The starting design is an antibody Fv, with a heavy chain (HC) and a light chain (LC), set against the ACT-like domain of a plant bHLH transcription factor.

Target: MSIIADASTYIKDLKQKIARLNQEIASAEDADNSPLVSVEALETGFLINVFVDNSSPGLLASILEAFDHLGLTVLEARASCTGTFRLEAVGGEADDEGLINAYAVEQAVLQAIRNYP

Starting design: VH: DVQLQESGPSLVKPSQTLSLTCSVTGDSVTRGQWSWIRKFPGNRLEYMGYVTRLGRTGYNPSLKSRISITRDTSKNQYYLDLNSVTTEDTATYYCANLFKAYWGQGTLVTVSA VL: DIVLTQSPATLSVTPGNSVSLSCRASQSISDSLHWYQQKSHESPRLLIKAASTLMSGIPSRFSGSGSGTDFTLSINSVETEDFGMYFCQQNVGLLATFGGGTKLEIK

Computed backbone of the complex, before any changes:
Amino acid sequence: MSIIADASTYIKDLKQKIARLNQEIASAEDADNSPLVSVEALETGFLINVFVDNSSPGLLASILEAFDHLGLTVLEARASCTGTFRLEAVGGEADDEGLINAYAVEQAVLQAIRNYP
Amino acid sequence: DVQLQESGPSLVKPSQTLSLTCSVTGDSVTRGQWSWIRKFPGNRLEYMGYVTRLGRTGYNPSLKSRISITRDTSKNQYYLDLNSVTTEDTATYYCANLFKAYWGQGTLVTVSA
Amino acid sequence: DIVLTQSPATLSVTPGNSVSLSCRASQSISDSLHWYQQKSHESPRLLIKAASTLMSGIPSRFSGSGSGTDFTLSINSVETEDFGMYFCQQNVGLLATFGGGTKLEIK
């Protein structure tokens, strides 16, 4: 019972954050801003959103390699690769005492996108 | 808590392969990214390369194809191999996790005839 | 690669005086710059992470500032135990890099 309530609250919080980020992505699409990477620090990890105008085979794998580089465990992920590329992911194992922050995650993902031909 | 300990020879002859072991206790080499760094005489630090949780590696271009970093998860160790050494490879070698600021004590390796 | 340039290479100071050490990055790294101290025959010790966050157990006379490309480590009222090497370091690029170091020595 409490486990179900805790999960419901967490899902609601994530849905609200995802909705906000989707609105930001929609605004970037109207302004032709691509690629777009948004990273938000969570209590124990990161919420990562990626949008790229043209989906390419292997782009998702390249981004997952960037997560491995940072030592992030993917807890949840949703990807769409039809026409445009969208990724919504939650990466765990962020440590408050560690040296990885949202900027470093953003840069690693951007680099993975740029270095993928 | 977490300890990193370098081991290996302190003297290597030119043209040979320098091989070092990092033994990790208190954490797992399968968690995060693990690196080798060296300090030259004159106190300059050089980042050499890393191995990740999934076994991926990345190396400093200045070491070209001379460097190899591997791991053995059953022993909780990771390794440095540096081929074709010269006297310019004389340095103190550290294993480290730079995302958690873990460092070994360092081991001096001298390359001389 | 992200190049970190430290200055000065050597800084001579009388204990009790204050000093500032500089680190400049070749491109913006936001606040993702870390400061290490290394004394003779010791491993590097993390003093400050993320430009300005003082690590637990580090004396409050140490402080860091800066963002983007220009960063400063300040030591207020240097003590004899502070002499040694100081390095800046970044983890933003694919490979980590270190600055060339500043040697803090007694005047």
């Amino acid at each position: 019972m409490s486990i179900i309530a805790d999960a419901s609250t967490y899902i609601k919080d994530l849905k609200q954050k995802i909705a906000r980020l989707n609105q930001e992505i929609a605004s970037a699409e109207d302004a032709d801003n691509s690629p777009l990477v948004s990273v938000e620090a969570l209590e124990t990890g990161f919420l990562i959103n990626v949008f790229v105008d043209n989906s390419s085979p292997g782009l998702l794998a390249s981004i997952l390699e960037a997560f491995d580089h940072l030592g992030l465990t993917v807890l949840e992920a949703r990807a769409s690769c039809t026409g445009t590329f969208r990724l919504e992911a939650v990466g765990g194992e962020a440590d408050d005492e560690g040296l990885i922050n949202a900027y470093a995650v953003e840069q690693a993902v951007l680099q993975a996108i740029r270095n993928y031909p | 808590d977490v300890q990193l300990q370098e081991s290996g020879p302190s003297l290597v002859k030119p043209s040979q392969t320098l091989s070092l072991t990092c033994s990790v206790t208190g954490d797992s080499v399968t968690r995060g990214q693990w690196s080798w760094i060296r300090k030259f005489p004159g106190n300059r630090l050089e980042y050499m390369g890393y191995v990740t949780r999934l076994g991926r590696t990345g190396y400093n271009p200045s070491l070209k194809s001379r460097i190899s970093i591997t791991r053995d998860t059953s022993k909780n160790q990771y390794y440095l191999d540096l081929n074709s050494v010269t006297t310019e490879d004389t340095a103190t070698y550290y294993c480290a996790n730079l995302f958690k600021a873990y460092w070994g004590q360092g081991t001096l390796v001298t390359v001389s005839a | 690669d992200i190049v970190l340039t430290q200055s000065p290479a050597t800084l001579s100071v009388t204990p009790g005086n204050s000093v500032s050490l500089s680190c400049r990055a070749s491109q913006s790294i936001s606040d993702s710059l870390h400061w290490y101290q290394q004394k003779s025959h010791e491993s590097p010790r993390l003093l400050i992470k993320a430009a300005s966050t003082l690590m637990s157990g580090i004396p409050s006379r140490f402080s860091g500032s800066g963002s983007g490309t220009d960063f400063t480590l300040s030591i207020n009222s240097v003590e004899t135990e502070d002499f040694g090497m100081y390095f800046c370091q970044q983890n933003v690029g694919l490979l980590a890099t270190f600055g060339g170091g500043t040697k803090l020595e007694i005047k």

Numbering is sequential along each chain, and antibody residues carry HC or LC. CDR-H1 and CDR-H2 meet the target helix bearing Glu65, Asp68 and His69. CDR-H3 lies against target Leu70 and loop residues Leu99 and Ile100, while the LC covers that loop and the following helix, with Tyr103 and Gln107. Every structure and effect on binding here is a computer prediction, not a measurement.

What happens with HC F99H in CDR-H3 and LC S30H in CDR-L1?

Result: Predicted affinity rises, and this variant becomes the incumbent, the design to beat. HC His99 keeps phenylalanine's packing on target Leu70 and Ile100 and its backbone pairing with Leu99, while its polar ring adds a hydrogen bond to the Leu70 backbone. LC His30 rests on target Tyr103, as serine did. HC Lys100 also gains a salt bridge to target Asp95. Neither replacement can be credited alone.

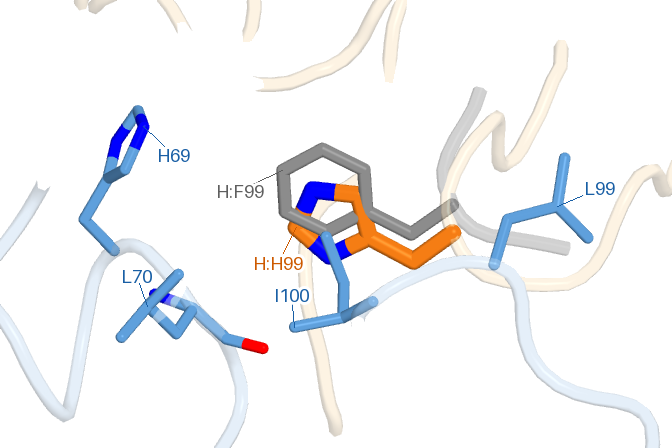
HC F99H beside target His69, Leu70, Leu99 and Ile100, with the old side chain gray, the new one orange and the target blue. Dashes in these pictures mark polar contacts in a single prediction; the text counts only contacts that most of the models share.

How does LC H34Y, in CDR-L1, compare?

Result: It underperforms in silico. Tyrosine keeps histidine's packing on target Leu99 and hydrogen-bonds to its backbone, but HC His99 loses its own backbone pairing there, and the Asp95 salt bridge goes. The larger ring may displace the target loop.

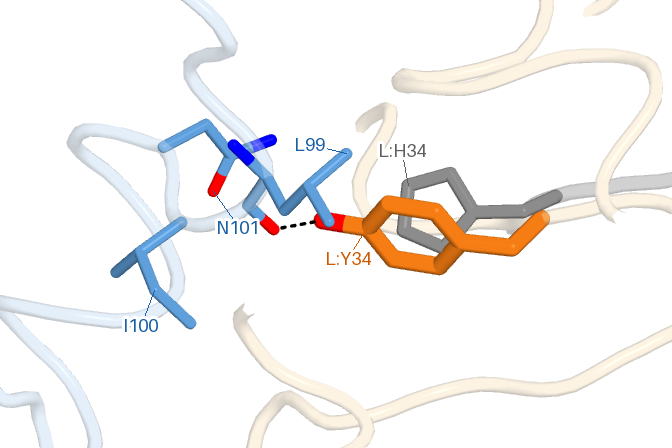
LC H34Y beside target Leu99, Ile100 and Asn101.

What about HC H99Y with LC I29Y in CDR-L1?

Result: The pair is predicted to be harmful. HC Tyr99 packs like histidine but lacks the bond to the target Leu70 backbone, and the Asp95 salt bridge disappears. LC position 29 only grazes target Tyr103 either way, so any cost there may lie in the antibody loop's shape.

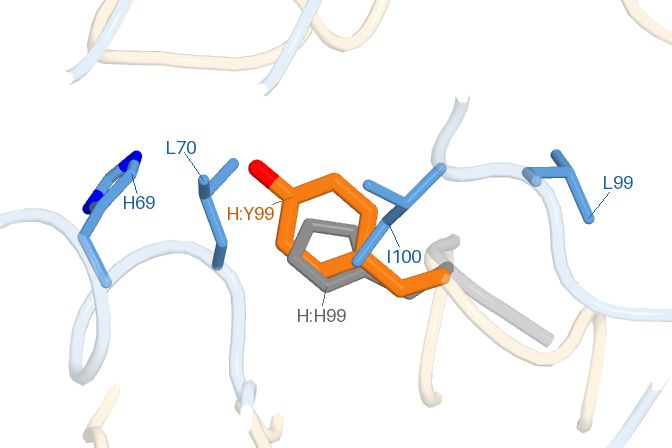
HC H99Y beside target His69, Leu70, Leu99 and Ile100.

Does HC G32S, in CDR-H1, matter?

Result: Predicted affinity holds level, so the incumbent stays. Glycine brushes target Gly71, whereas serine finds no lasting partner. HC Arg53 gains contacts with target Gly71 and the Leu72 backbone, perhaps offsetting the loss of the Asp95 salt bridge and of HC Tyr50's hydrogen bond to target His69.

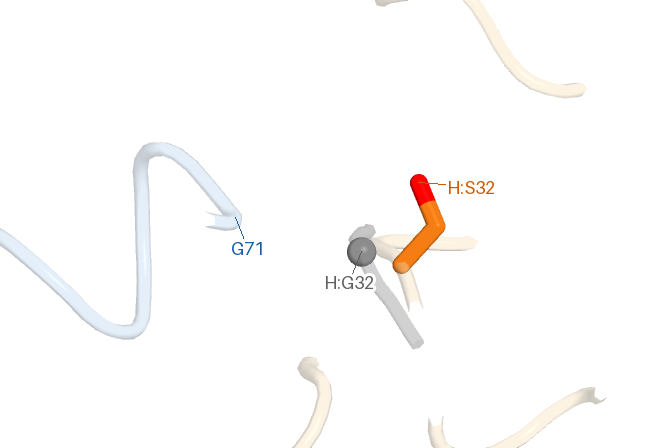
HC G32S beside target Gly71.

What follows from HC L98V, in CDR-H3, with LC H30I?

Result: This variant is much less likely to bind, by the model. HC position 98 still only skims target Leu99, and LC Ile30 still packs on Tyr103. The LC Leu94 backbone gains a bond to target Gln111, while the HC Tyr50 hydrogen bond and Asp95 salt bridge vanish. The previous variant tolerated both losses, so contacts leave this drop unexplained.

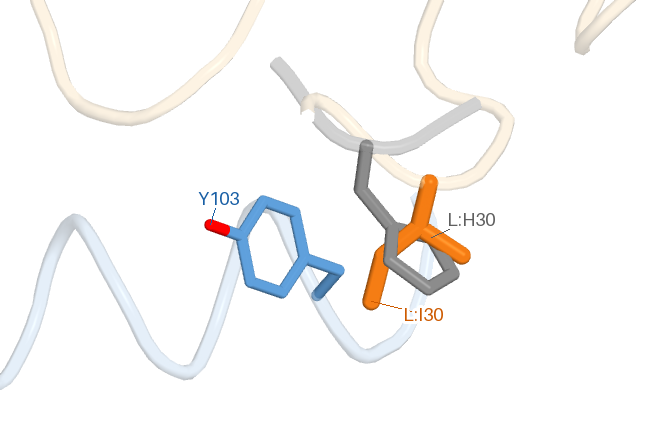
LC H30I beside target Tyr103.

What if HC H99F is combined with LC S32N in CDR-L1?

Result: The combination is predicted to be harmless, though no gain, and is not kept. Phenylalanine gives up the bond to the target Leu70 backbone, LC Asn32 preserves serine's bond to target Asn101, and LC Val92 leaves target Tyr103. Histidine's extra bond therefore seems dispensable, unless asparagine compensates.

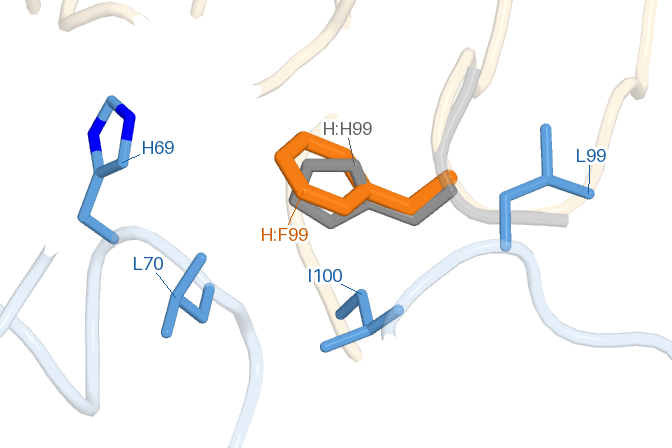
HC H99F beside target His69, Leu70, Leu99 and Ile100.

How do HC Y50R and HC R53K fare together in CDR-H2?

Result: Predicted affinity falls. HC Arg50 packs and hydrogen-bonds with target His69, as tyrosine did. HC Lys53 trades arginine's glancing contact with target Asp68 for hydrogen bonds to Thr73 and the Leu72 backbone. Added bonds need not mean a better design, and they do not account for this outcome.

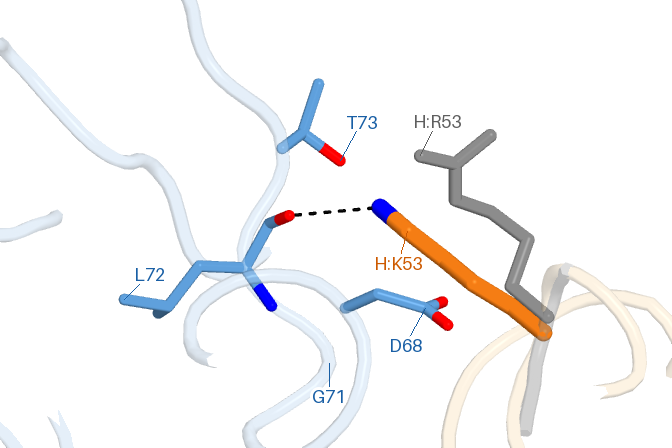
HC R53K beside target Asp68, Gly71, Leu72 and Thr73.

And HC L54S, in CDR-H2, with LC K49R in the framework?

Result: The variant ties in silico, leaving the incumbent in place. HC Ser54 keeps the backbone bond to target Asp68 and swaps leucine's packing for another hydrogen bond. LC Arg49 retains lysine's contact with target Leu99 and also reaches Glu97 and the Asp96 backbone. The Asp95 salt bridge is again lost without a net penalty.

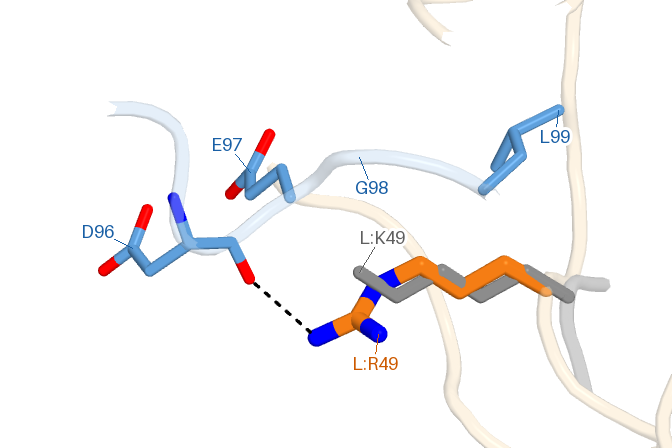
LC K49R beside target Asp96, Glu97, Gly98 and Leu99.

What do HC L98F and HC H99Y do to CDR-H3?

Result: They underperform badly in silico. HC Phe98, like leucine, hardly meets target Leu99, and HC Tyr99 lacks the bond to the Leu70 backbone. LC Leu46 comes off target Leu99, although HC Arg53 gains a backbone bond to Asp68 and LC Leu94 reaches Ala66 and Ala108. The extra bulk may shift how the Fv sits.

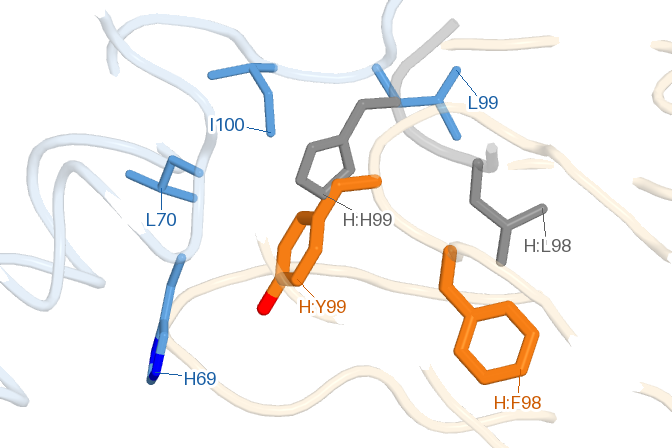
HC H99Y and HC L98F beside target His69, Leu70, Leu99 and Ile100.

What comes of LC L94F, in CDR-L3?

Result: It outperforms the incumbent in silico and takes its place. Leucine offered a backbone hydrogen bond to target His69. Phenylalanine gives that up and packs against Ala66, His69, Leu70 and Ala108. The small alanines plausibly leave a hydrophobic hollow between the helices that a broad ring fills well.

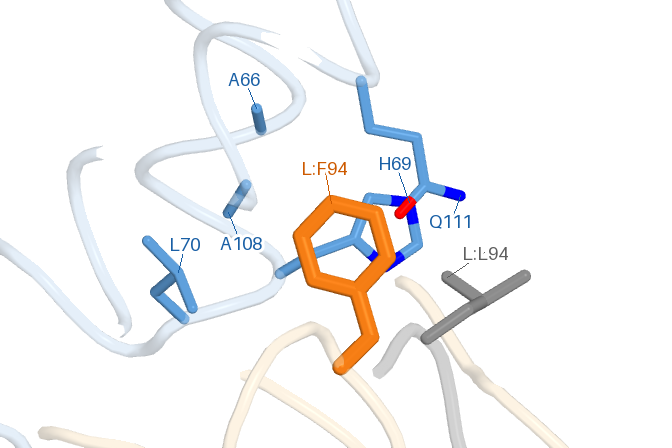
LC L94F beside target Ala66, His69, Leu70, Ala108 and Gln111.

What does LC S32T change?

Result: Predicted affinity barely moves, and serine stays. Threonine keeps the hydrogen bond to target Asn101 and, with its extra methyl group, adds packing there to no evident benefit.

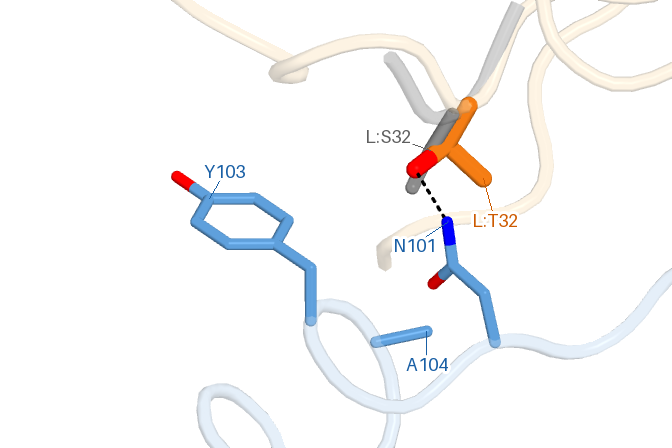
LC S32T beside target Asn101, Tyr103 and Ala104.

And LC S32L, at the same position?

Result: This too is predicted to be harmless, and is not adopted. Leucine cannot make serine's hydrogen bond to target Asn101 but packs on Ile100 and Asn101. The site seems to accept polar or nonpolar contact.

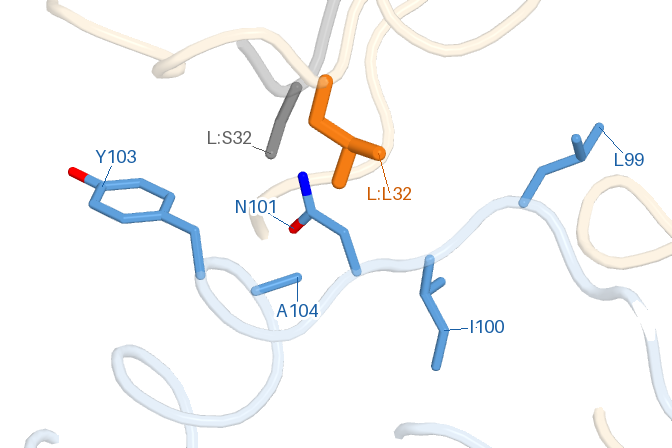
LC S32L beside target Leu99, Ile100, Asn101, Tyr103 and Ala104.

What about HC H99I alongside LC H34F?

Result: Predicted affinity falls steeply. HC Ile99 holds target Ile100 and the Leu99 backbone but loses all contact with Leu70. LC Phe34 packs on target Leu99, yet cannot form the backbone-directed hydrogen bond that histidine makes in the current incumbent. Either loss could be responsible.

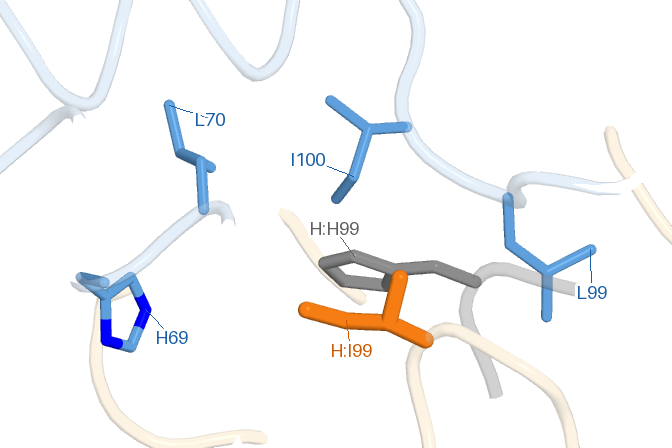
HC H99I beside target His69, Leu70, Leu99 and Ile100.

How does HC Y50R behave alone?

Result: The model finds it far less likely to bind. Arginine retains both kinds of contact with target His69, and the LC Ser28 backbone gains a bond to Tyr103. However, HC Arg56 stops packing on target Asp68 and His69, and LC Phe94 leaves Leu70. Tyrosine's rigid, uncharged ring may organize its neighbours, and its removal may also explain the earlier pair's decline.

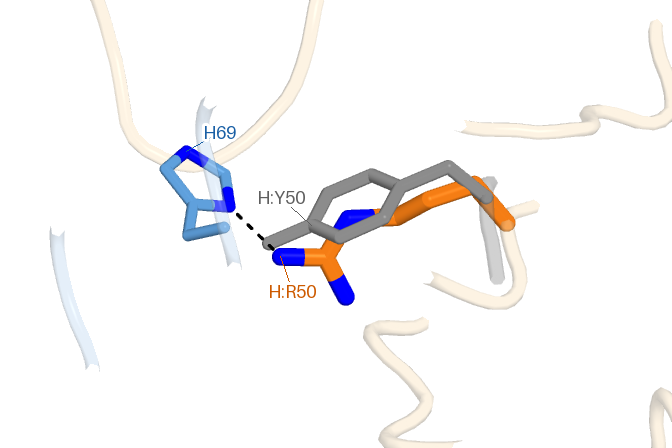
HC Y50R beside target His69.

Does HC R56K, in CDR-H2, make a difference?

Result: It is predicted to be harmful. Arginine packs along target Glu65, Asp68 and His69 and forms salt bridges with both acids, whereas lysine keeps only the Glu65 bridge. With charge unchanged, the broad guanidinium group is probably what counts.

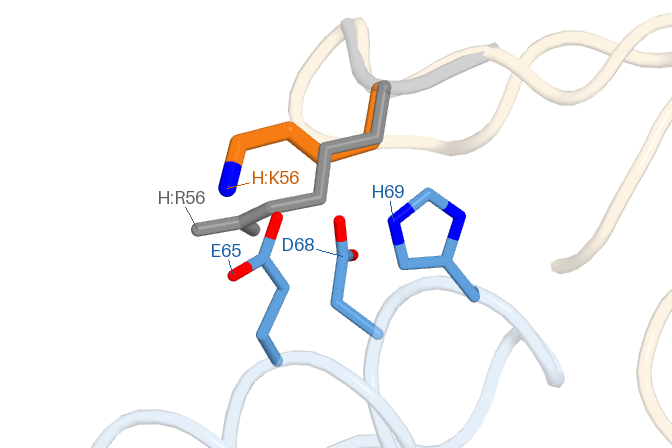
HC R56K beside target Glu65, Asp68 and His69.

The best design carries HC F99H, LC S30H and LC L94F. It far outperforms the start in silico, with moderate confidence in the modelled interface.

Final design: VH: DVQLQESGPSLVKPSQTLSLTCSVTGDSVTRGQWSWIRKFPGNRLEYMGYVTRLGRTGYNPSLKSRISITRDTSKNQYYLDLNSVTTEDTATYYCANLHKAYWGQGTLVTVSA VL: DIVLTQSPATLSVTPGNSVSLSCRASQSIHDSLHWYQQKSHESPRLLIKAASTLMSGIPSRFSGSGSGTDFTLSINSVETEDFGMYFCQQNVGFLATFGGGTKLEIK

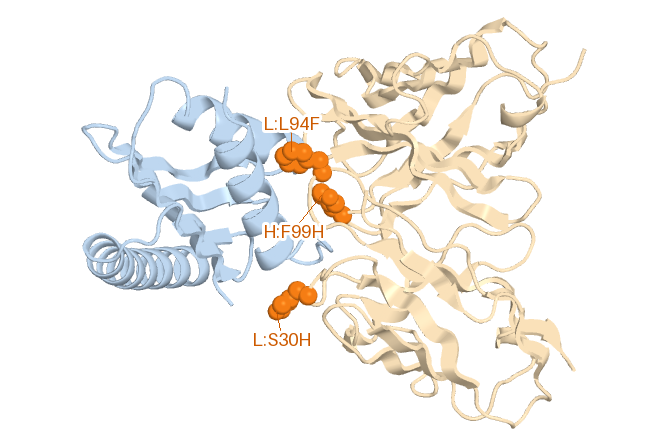
The final complex, target pale blue and binder pale orange, with side chains that differ from the start as orange spheres.

What does this target want? Along its acidic helix, the predictions favor arginine at HC 56 to span Glu65 and Asp68, and tyrosine at HC 50 against His69. Between the helices, they favor phenylalanine at LC 94. At HC 99 they favor a modest ring touching target Leu70 and Ile100, histidine or perhaps phenylalanine. Histidine also suits LC 34, on target Leu99, and accompanies the gain at LC 30, on Tyr103. LC 32 is permissive.

They argue against arginine at HC 50, lysine at HC 56 and tyrosine at LC 34. Changes at HC 98, tyrosine or isoleucine at HC 99, tyrosine at LC 29, isoleucine at LC 30 and phenylalanine at LC 34 also merit caution, though these appear only in pairs.